# Designing a minibinder against a Nif11 domain-containing protein

The target is a Nif11 domain-containing protein from Bifidobacterium, possibly just one domain of it, and the starting design is an 88-residue helical minibinder. Nothing here is measured in a lab: every structure and every outcome is a computational prediction.

Target sequence: MDVKALADKLRKVTTISEVIEVAKENGVDLNLEQADMMLSDLFQAESEAAELNGETVEQVVEKYFNK

Starting design: SKFAELQRNMTPEQRAEQKEMWGILKAMLRDVFGLYMRQGTVTQADLDRIADESYKKLMGIVKFPELKPMYEYLFDKMREMIRKDYVQ

Predicted structure:
């Protein structure tokens, strides 16, 4: 799994359906609750200078896609 | 990010407030998700009610007024993301 390429792709999504689609393309089945939580985590990661406060987009990808 | 310079220069106390803000925004999403799971739909009126309650909570935690424009922007963005995913 190329986390950096996936993070770049996920920086462009804004809906639960898009998150589920990207996950499915990468062999991960997210239910609605998981995709909802992931989308909110992605939004936070993109909105913060995450190196100072919390998760980066790459870390969010690893959390949900790398079991 | 639109607020990257602000975020780079925040004090630890301002960062703690931003963390509380994210808790409120994420709780708003969880409230909408929970409503959707209970009734199968979310109307614009449902979202307006939940968002109003969340906005009041958000304004109640503001100790650093210089952060308020960022909070309002992020609140509005989260509300619109929720509308797109949930509101019929």
């Amino acid at each position: 799994m190329d986390v950096k390429a996936l993070a770049d792709k996920l920086r462009k999504v804004t809906t639960i359906s898009e998150v589920i689609e990207v996950a499915k393309e990468n062999g991960v089945d997210l239910n609605l609750e998981q995709a909802d939580m992931m989308l909110s985590d992605l939004f936070q990661a993109e909105s913060e200078a995450a190196e100072l406060n919390g998760e980066t987009v790459e870390q969010v990808v690893e959390k949900y896609f790398n079991k | 990010s639109k607020f990257a310079e602000l975020q780079r220069n925040m004090t630890p106390e301002q960062r703690a407030e931003q963390k509380e803000m994210w808790g409120i925004l994420k709780a708003m999403l969880r409230d909408v998700f929970g409503l959707y799971m209970r009734q199968g739909t979310v109307t614009q009126a449902d979202l307006d009610r939940i968002a109003d309650e969340s906005y009041k909570k958000l304004m109640g935690i503001v100790k650093f007024p210089e952060l308020k424009p960022m909070y309002e922007y992020l609140f509005d963005k989260m509300r619109e993301m929720i509308r797109k995913d949930y509101v019929q």

The binder's second helix lies along an acidic stretch of the target. Binder Trp22 rests against target Phe43, Gln44, Ser47 and Glu48, while binder Lys26 forms a salt bridge with target Asp41. Further along, binder Leu29 meets target Asp36, and binder Phe33 covers target Leu32 and Glu33.

From the fourth helix, binder Lys77, Met78 and Met81 gather around target Phe43, and binder Asp85 and Tyr86 reach target Ile16. From the first, binder Gln7 hydrogen-bonds to the target backbone at Ser47 and Ala49.

Each candidate changes the binder and is compared with the best design so far.

## 1. Positions 26 and 29

With arginine in place of Lys26 and isoleucine in place of Leu29, predicted affinity is far lower. The candidate cannot be placed reliably on the target, so its contacts are unknown.

Binder Lys26 pairs with target Asp41 and hydrogen-bonds to Gln44, and binder Leu29 lies against target Asp36. Arginine keeps the charge but has a larger tip, while isoleucine branches close to the backbone and suits a helix less well. Either could disturb the fit, and neither is kept.

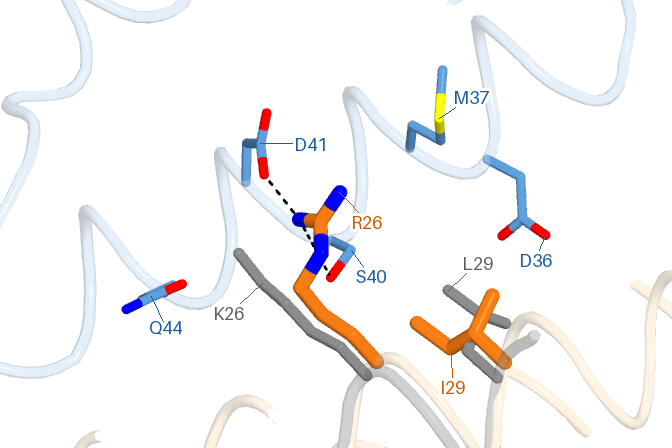
Arginine replaces Lys26 and isoleucine replaces Leu29 near target Asp36, Ser40, Asp41 and Gln44, with old side chains gray, new ones orange and target residues blue. These views use one predicted model apiece and draw its polar contacts as dashes; the text follows the consensus of the predictions, so the two can differ.

## 2. Positions 3 and 15

Tyrosine in place of Phe3, together with leucine in place of Arg15, comes out ahead in the prediction. Binder position 3, in a loop, has no lasting contact with the target either way. At binder position 15, a hydrogen bond to target Asn53 gives way to nonpolar contact with the same residue.

Leucine may suit this spot beside target Leu52, though the changes are not tested separately. Both are carried forward in the new best design so far.

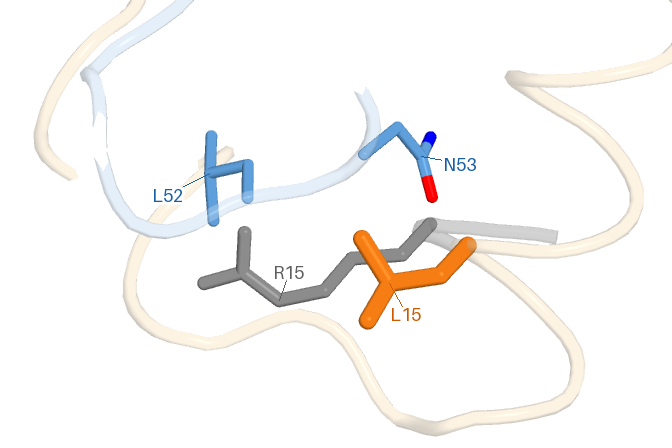
Leucine replaces Arg15 beside target Leu52 and Asn53.

## 3. Positions 19 and 33

Predicted affinity falls sharply with arginine in place of both Lys19 and Phe33. Binder position 19 goes from no regular contact to grazing target Asn53. Binder Arg33 gains a salt bridge to target Asp36 and a hydrogen bond to Ser40, but gives up the ring's contacts with Leu32 and Glu33.

The whole binder shifts, and its Trp22 loses target Phe43 and Ser47. The new polar bonds probably cannot repay the lost hydrophobic contact. Both changes are dropped.

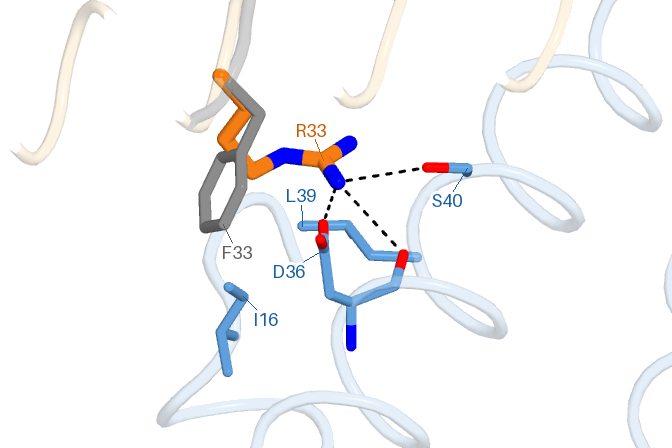
Arginine replaces Phe33 near target Ile16, Asp36, Leu39 and Ser40, with the old binder laid onto the new pose.

## 4. Positions 33 and 78

Tyrosine in place of Phe33 and phenylalanine in place of Met78 make a much poorer predicted binder. Binder Tyr33 still covers target Leu32 and Glu33 but loses Ile16 and Asp36. Binder Phe78 keeps target Phe43 and adds Ser40.

The added hydroxyl may be awkward to bury, or the rigid ring at 78 may crowd a space that flexible methionine fits. The pair is set aside.

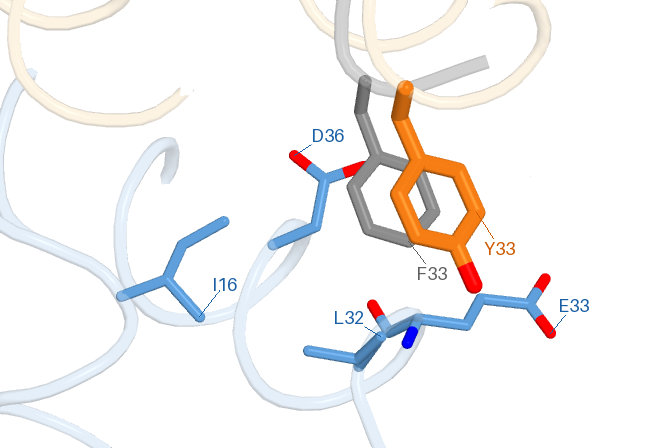
Tyrosine replaces Phe33 among target Ile16, Leu32, Glu33 and Asp36.

## 5. Position 7

Valine in place of Gln7 is predicted to weaken binding. In the best design so far, binder Gln7 only brushes target Ser47, Glu48, Ala49 and Leu52, whereas valine settles against Ala49.

That closer contact does not explain the loss. Valine is a poorer helix former and cannot hydrogen-bond to the target's loop through its side chain, either of which may matter. Gln7 stays.

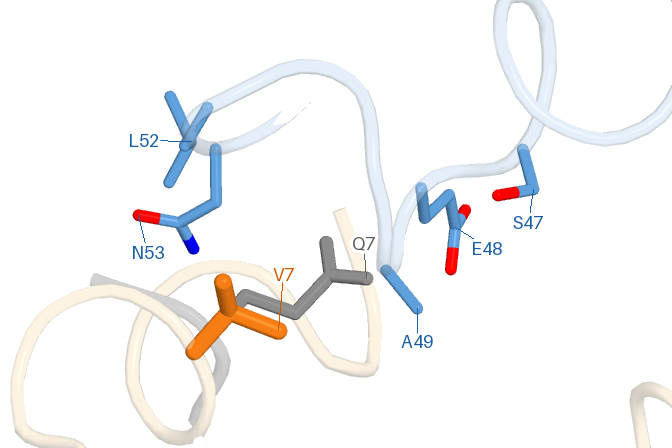
Valine replaces Gln7 beside target Ser47, Glu48, Ala49 and Leu52.

## 6. Positions 1 and 33

With aspartate in place of Ser1 and tyrosine in place of Phe33, the candidate comes out far behind in the prediction. No dependable bound arrangement emerges.

Binder Ser1 has no lasting contact to lose, although a negative charge may be unwelcome near so acidic a target. Tyr33 is shared with candidate 4, which casts suspicion on it without isolating it. Neither change is kept.

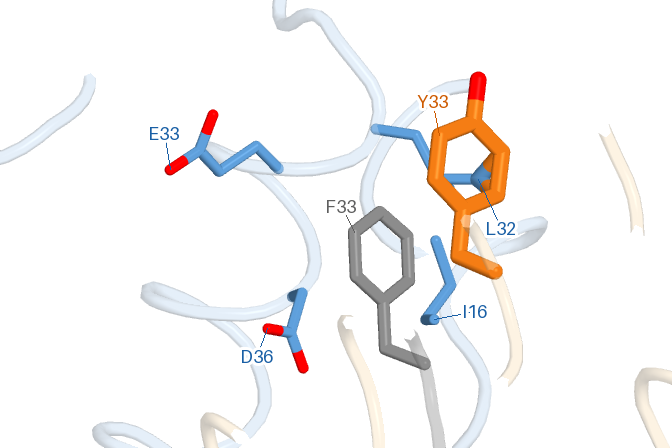
Tyrosine replaces Phe33, shown with target Ile16, Leu32, Glu33 and Asp36.

## 7. Position 29

With arginine in place of Leu29, predicted affinity rises greatly. In the best design so far, binder Leu29 rests on target Ser40. Arginine instead lies along target Asp36 and forms a salt bridge with it.

This change stands alone, so the credit is its own. The likely reason is that a long, positive side chain complements a carboxylate that leucine cannot satisfy. Arg29 is carried forward in the new best design so far.

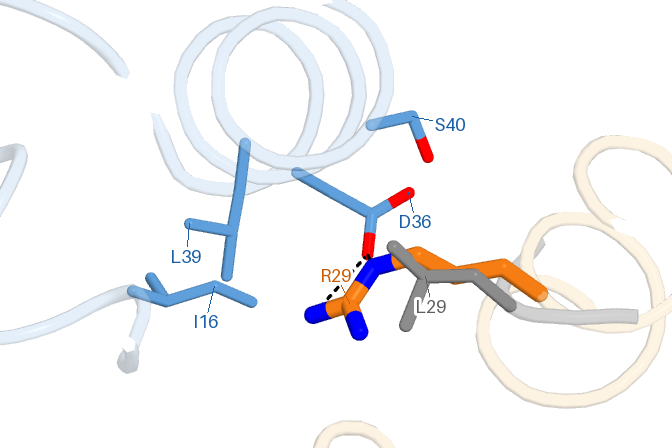
Arginine replaces Leu29 near target Ile16, Asp36, Leu39 and Ser40.

## 8. Position 29

Histidine in place of Arg29 gives a lower predicted affinity. It hydrogen-bonds to target Asp36 and touches Ser40, but the salt bridge is gone, as is binder Leu74's contact with target Phe43.

Histidine is shorter and mostly uncharged at neutral pH, which suggests that arginine's charge and reach matter here. Arg29 remains.

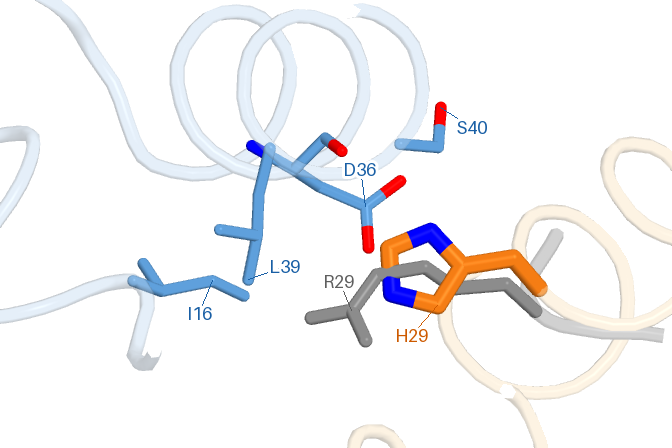
Histidine replaces Arg29 near target Asp36, Leu39 and Ser40.

## 9. Position 4

Tryptophan in place of Ala4 leaves predicted affinity about the same. Binder Ala4 scarcely reaches target Ala49, while tryptophan lies against Glu48 and Ala49 and hydrogen-bonds to the Glu48 backbone.

Extra contact at this edge, perhaps too exposed to reward a large ring, brings no evident benefit. The change is not adopted.

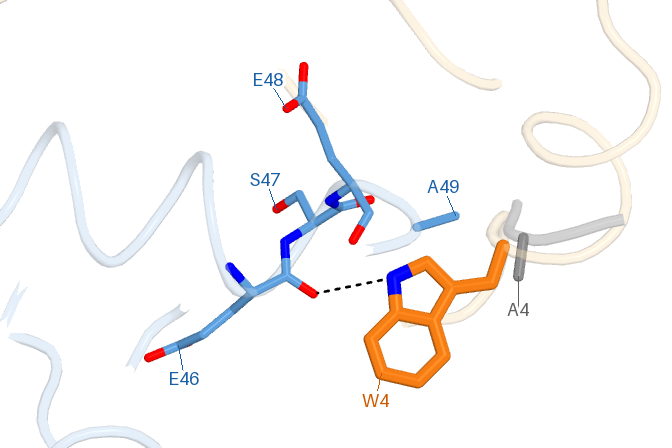
Tryptophan replaces Ala4 beside target Glu46, Ser47, Glu48 and Ala49.

## 10. Positions 29 and 74

Histidine in place of both Arg29 and Leu74 is predicted to weaken binding greatly. Binder His29 again trades the salt bridge to target Asp36 for a hydrogen bond. Binder position 74 leaves target Phe43 for Ser47.

The loss exceeds that of His29 alone in candidate 8, so His74 appears to add a cost, plausibly because a polar ring is a poor neighbor for target Phe43. Both changes are discarded.

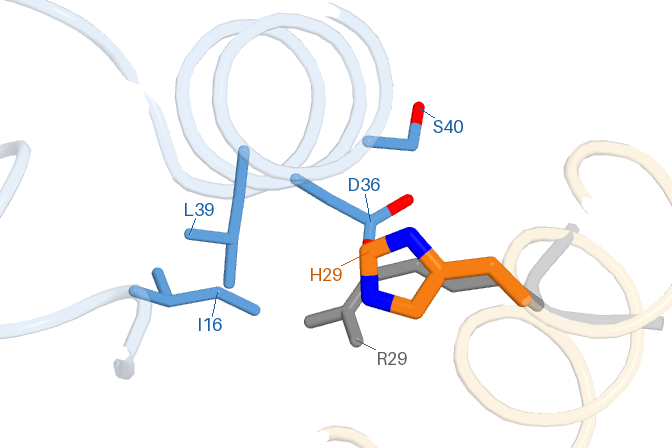
Histidine replaces Arg29 among target Ile16, Asp36, Leu39 and Ser40.

## 11. Position 30

Predicted affinity holds roughly level with lysine in place of Arg30. Binder Arg30 touches target Met37 and forms salt bridges with Glu33 and Asp36, whereas lysine keeps no persistent contact.

These salt bridges thus seem dispensable, unlike the neighboring one from binder Arg29, though lysine's retained charge may still help at a distance. Arg30 stays.

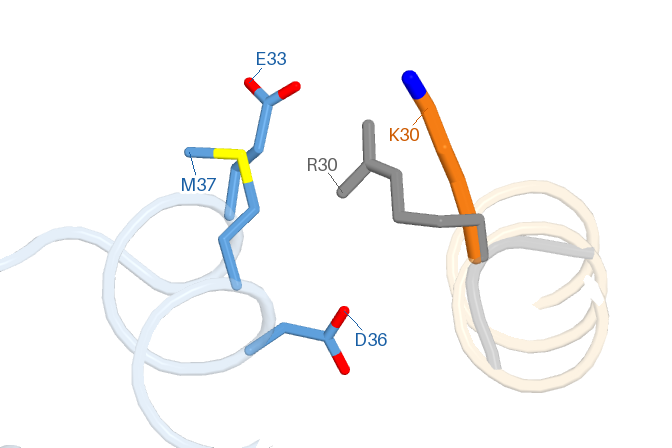
Lysine replaces Arg30 near target Glu33, Asp36 and Met37.

## 12. Positions 1 and 85

Lysine in place of Ser1 with methionine in place of Asp85 yields a poorer predicted binder. Binder position 1 moves its hydrogen bond from the backbone of target Ser47 to that of Glu48. Binder Met85 keeps target Thr15 and Ile16 and adds Leu39, but loses aspartate's hydrogen bond to the Ile16 backbone.

That bond may help anchor the fourth helix, although the cost could come from either change. Neither is retained.

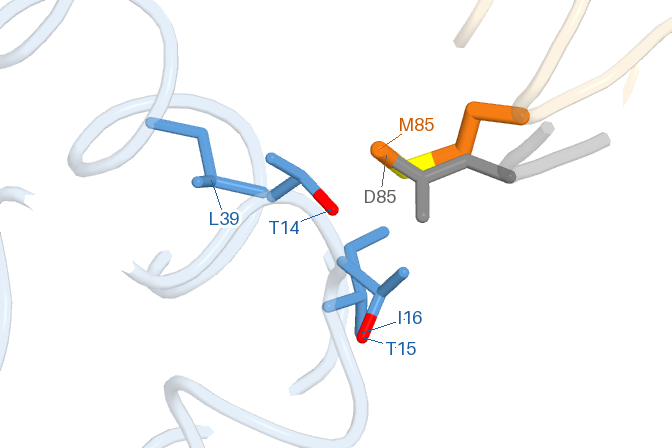
Methionine replaces Asp85 near target Thr14, Thr15, Ile16 and Leu39.

## 13. Positions 77 and 81

With glutamine in place of Lys77 and tryptophan in place of Met81, the candidate comes out about even in the prediction. Binder position 77 still touches target Phe43, and binder Trp81 keeps target Leu39 and Phe43 while adding Thr14.

The patch appears to accept other side chains that keep it covered, without rewarding more bulk. The best design so far is unchanged.

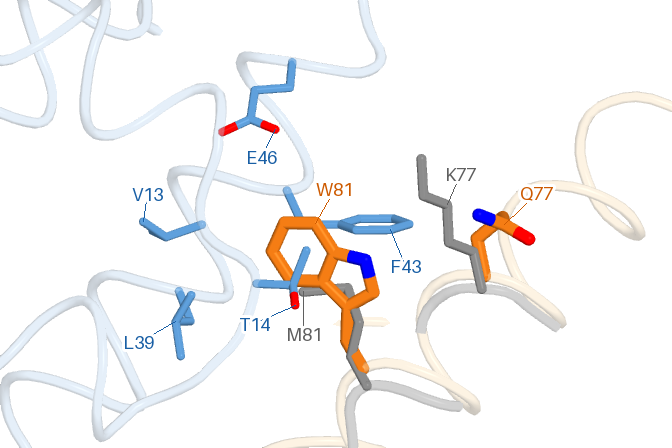
Tryptophan replaces Met81 and glutamine replaces Lys77 near target Thr14, Leu39 and Phe43.

## 14. Positions 7 and 33

Predicted affinity is much lower with lysine in place of Gln7 and valine in place of Phe33. Binder Gln7 now hydrogen-bonds to the target backbone at Ser47 and Ala49, while lysine merely skims target Leu52. Binder Val33 keeps target Leu32 and exchanges Glu33 for Asp36.

Lost backbone bonds and a smaller hydrophobic side chain could each contribute. Both changes are dropped.

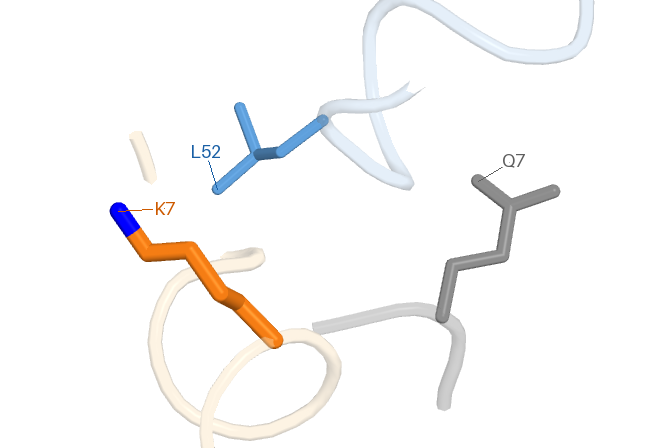
Lysine replaces Gln7 near target Leu52, with the old binder laid onto the new pose.

## 15. Positions 4 and 8

Proline in place of Ala4 and glutamate in place of Arg8 make little difference to predicted affinity. Binder Pro4 loses a faint contact with target Ala49. Binder Glu8 gives up arginine's salt bridge to target Glu51 and only grazes Leu52.

Tolerance of a charge reversal suggests that this bridge contributes little, and proline is often accommodated near the start of a helix. The pair is not adopted.

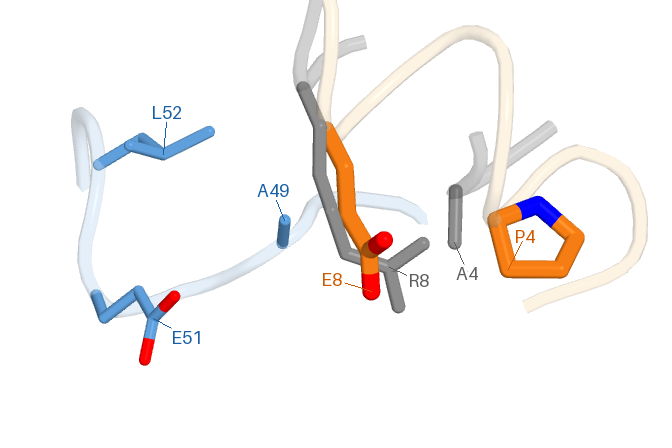
Glutamate replaces Arg8 and proline replaces Ala4 near target Ala49, Glu51 and Leu52.

## 16. Positions 8 and 78

Glutamine in place of Arg8 and glutamate in place of Met78 give a comparable predicted binder. Binder position 8 again loses its salt bridge to target Glu51, and binder Glu78 still lies against target Phe43.

Glutamate's methylene groups may supply enough of methionine's contact, so position 78 apparently need not be strictly hydrophobic. Neither change is carried forward.

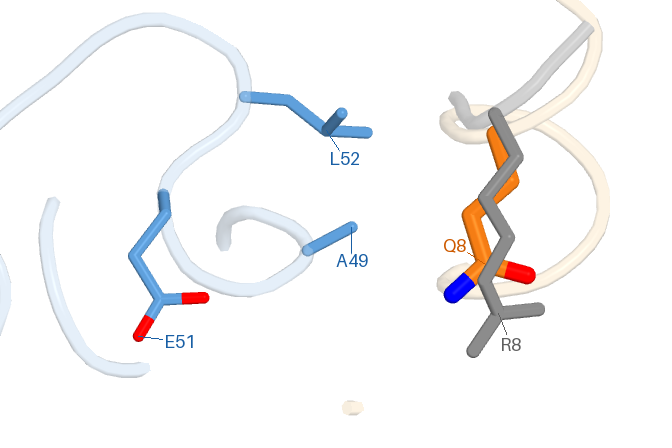
Glutamine replaces Arg8 near target Ala49, Glu51 and Leu52.

## The overall best design

Candidate 7 is the overall best, carrying Tyr3, Leu15 and Arg29. Its predicted affinity is far higher than the starting design's, and its interface is modelled with confidence.

Final design: SKYAELQRNMTPEQLAEQKEMWGILKAMRRDVFGLYMRQGTVTQADLDRIADESYKKLMGIVKFPELKPMYEYLFDKMREMIRKDYVQ

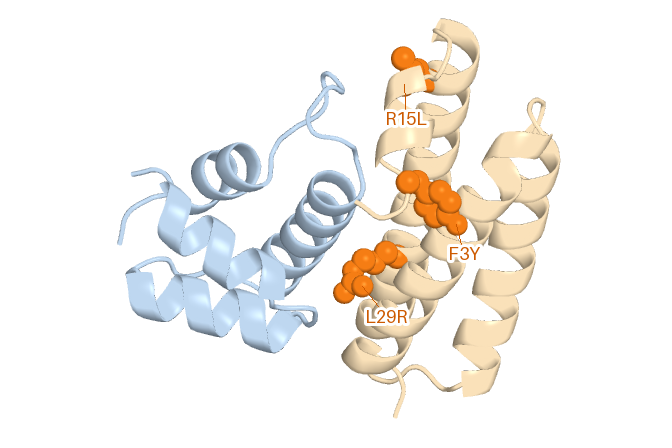
The final complex, with the target pale blue, the binder pale orange and the side chains that differ from the start as orange spheres.

## What this target wants from a binder

Most clearly, the predictions favor arginine at binder position 29, paired with target Asp36, over leucine or histidine. They also favor glutamine at binder position 7, within reach of the target backbone at Ser47 and Ala49.

On evidence from paired changes, they favor keeping binder Phe33 over target Leu32, Leu74 against target Phe43, Lys26 beside target Asp41 and Asp85 at the target Ile16 backbone. Binder Tyr3 and Leu15 are favored as a pair. Binder Trp22, Tyr36 and Tyr86 also carry the modelled interface, but are never varied.

Binder positions 4, 8, 30, 77 and 81 tolerate the replacements tried, and 78 accepts glutamate. The predictions argue against valine at 7, a polar ring at 74 and replacing Phe33, since every candidate that does so falls far behind. They give no reason to add bulk at the edge, or to trade hydrophobic cover for a salt bridge merely because the target is acidic.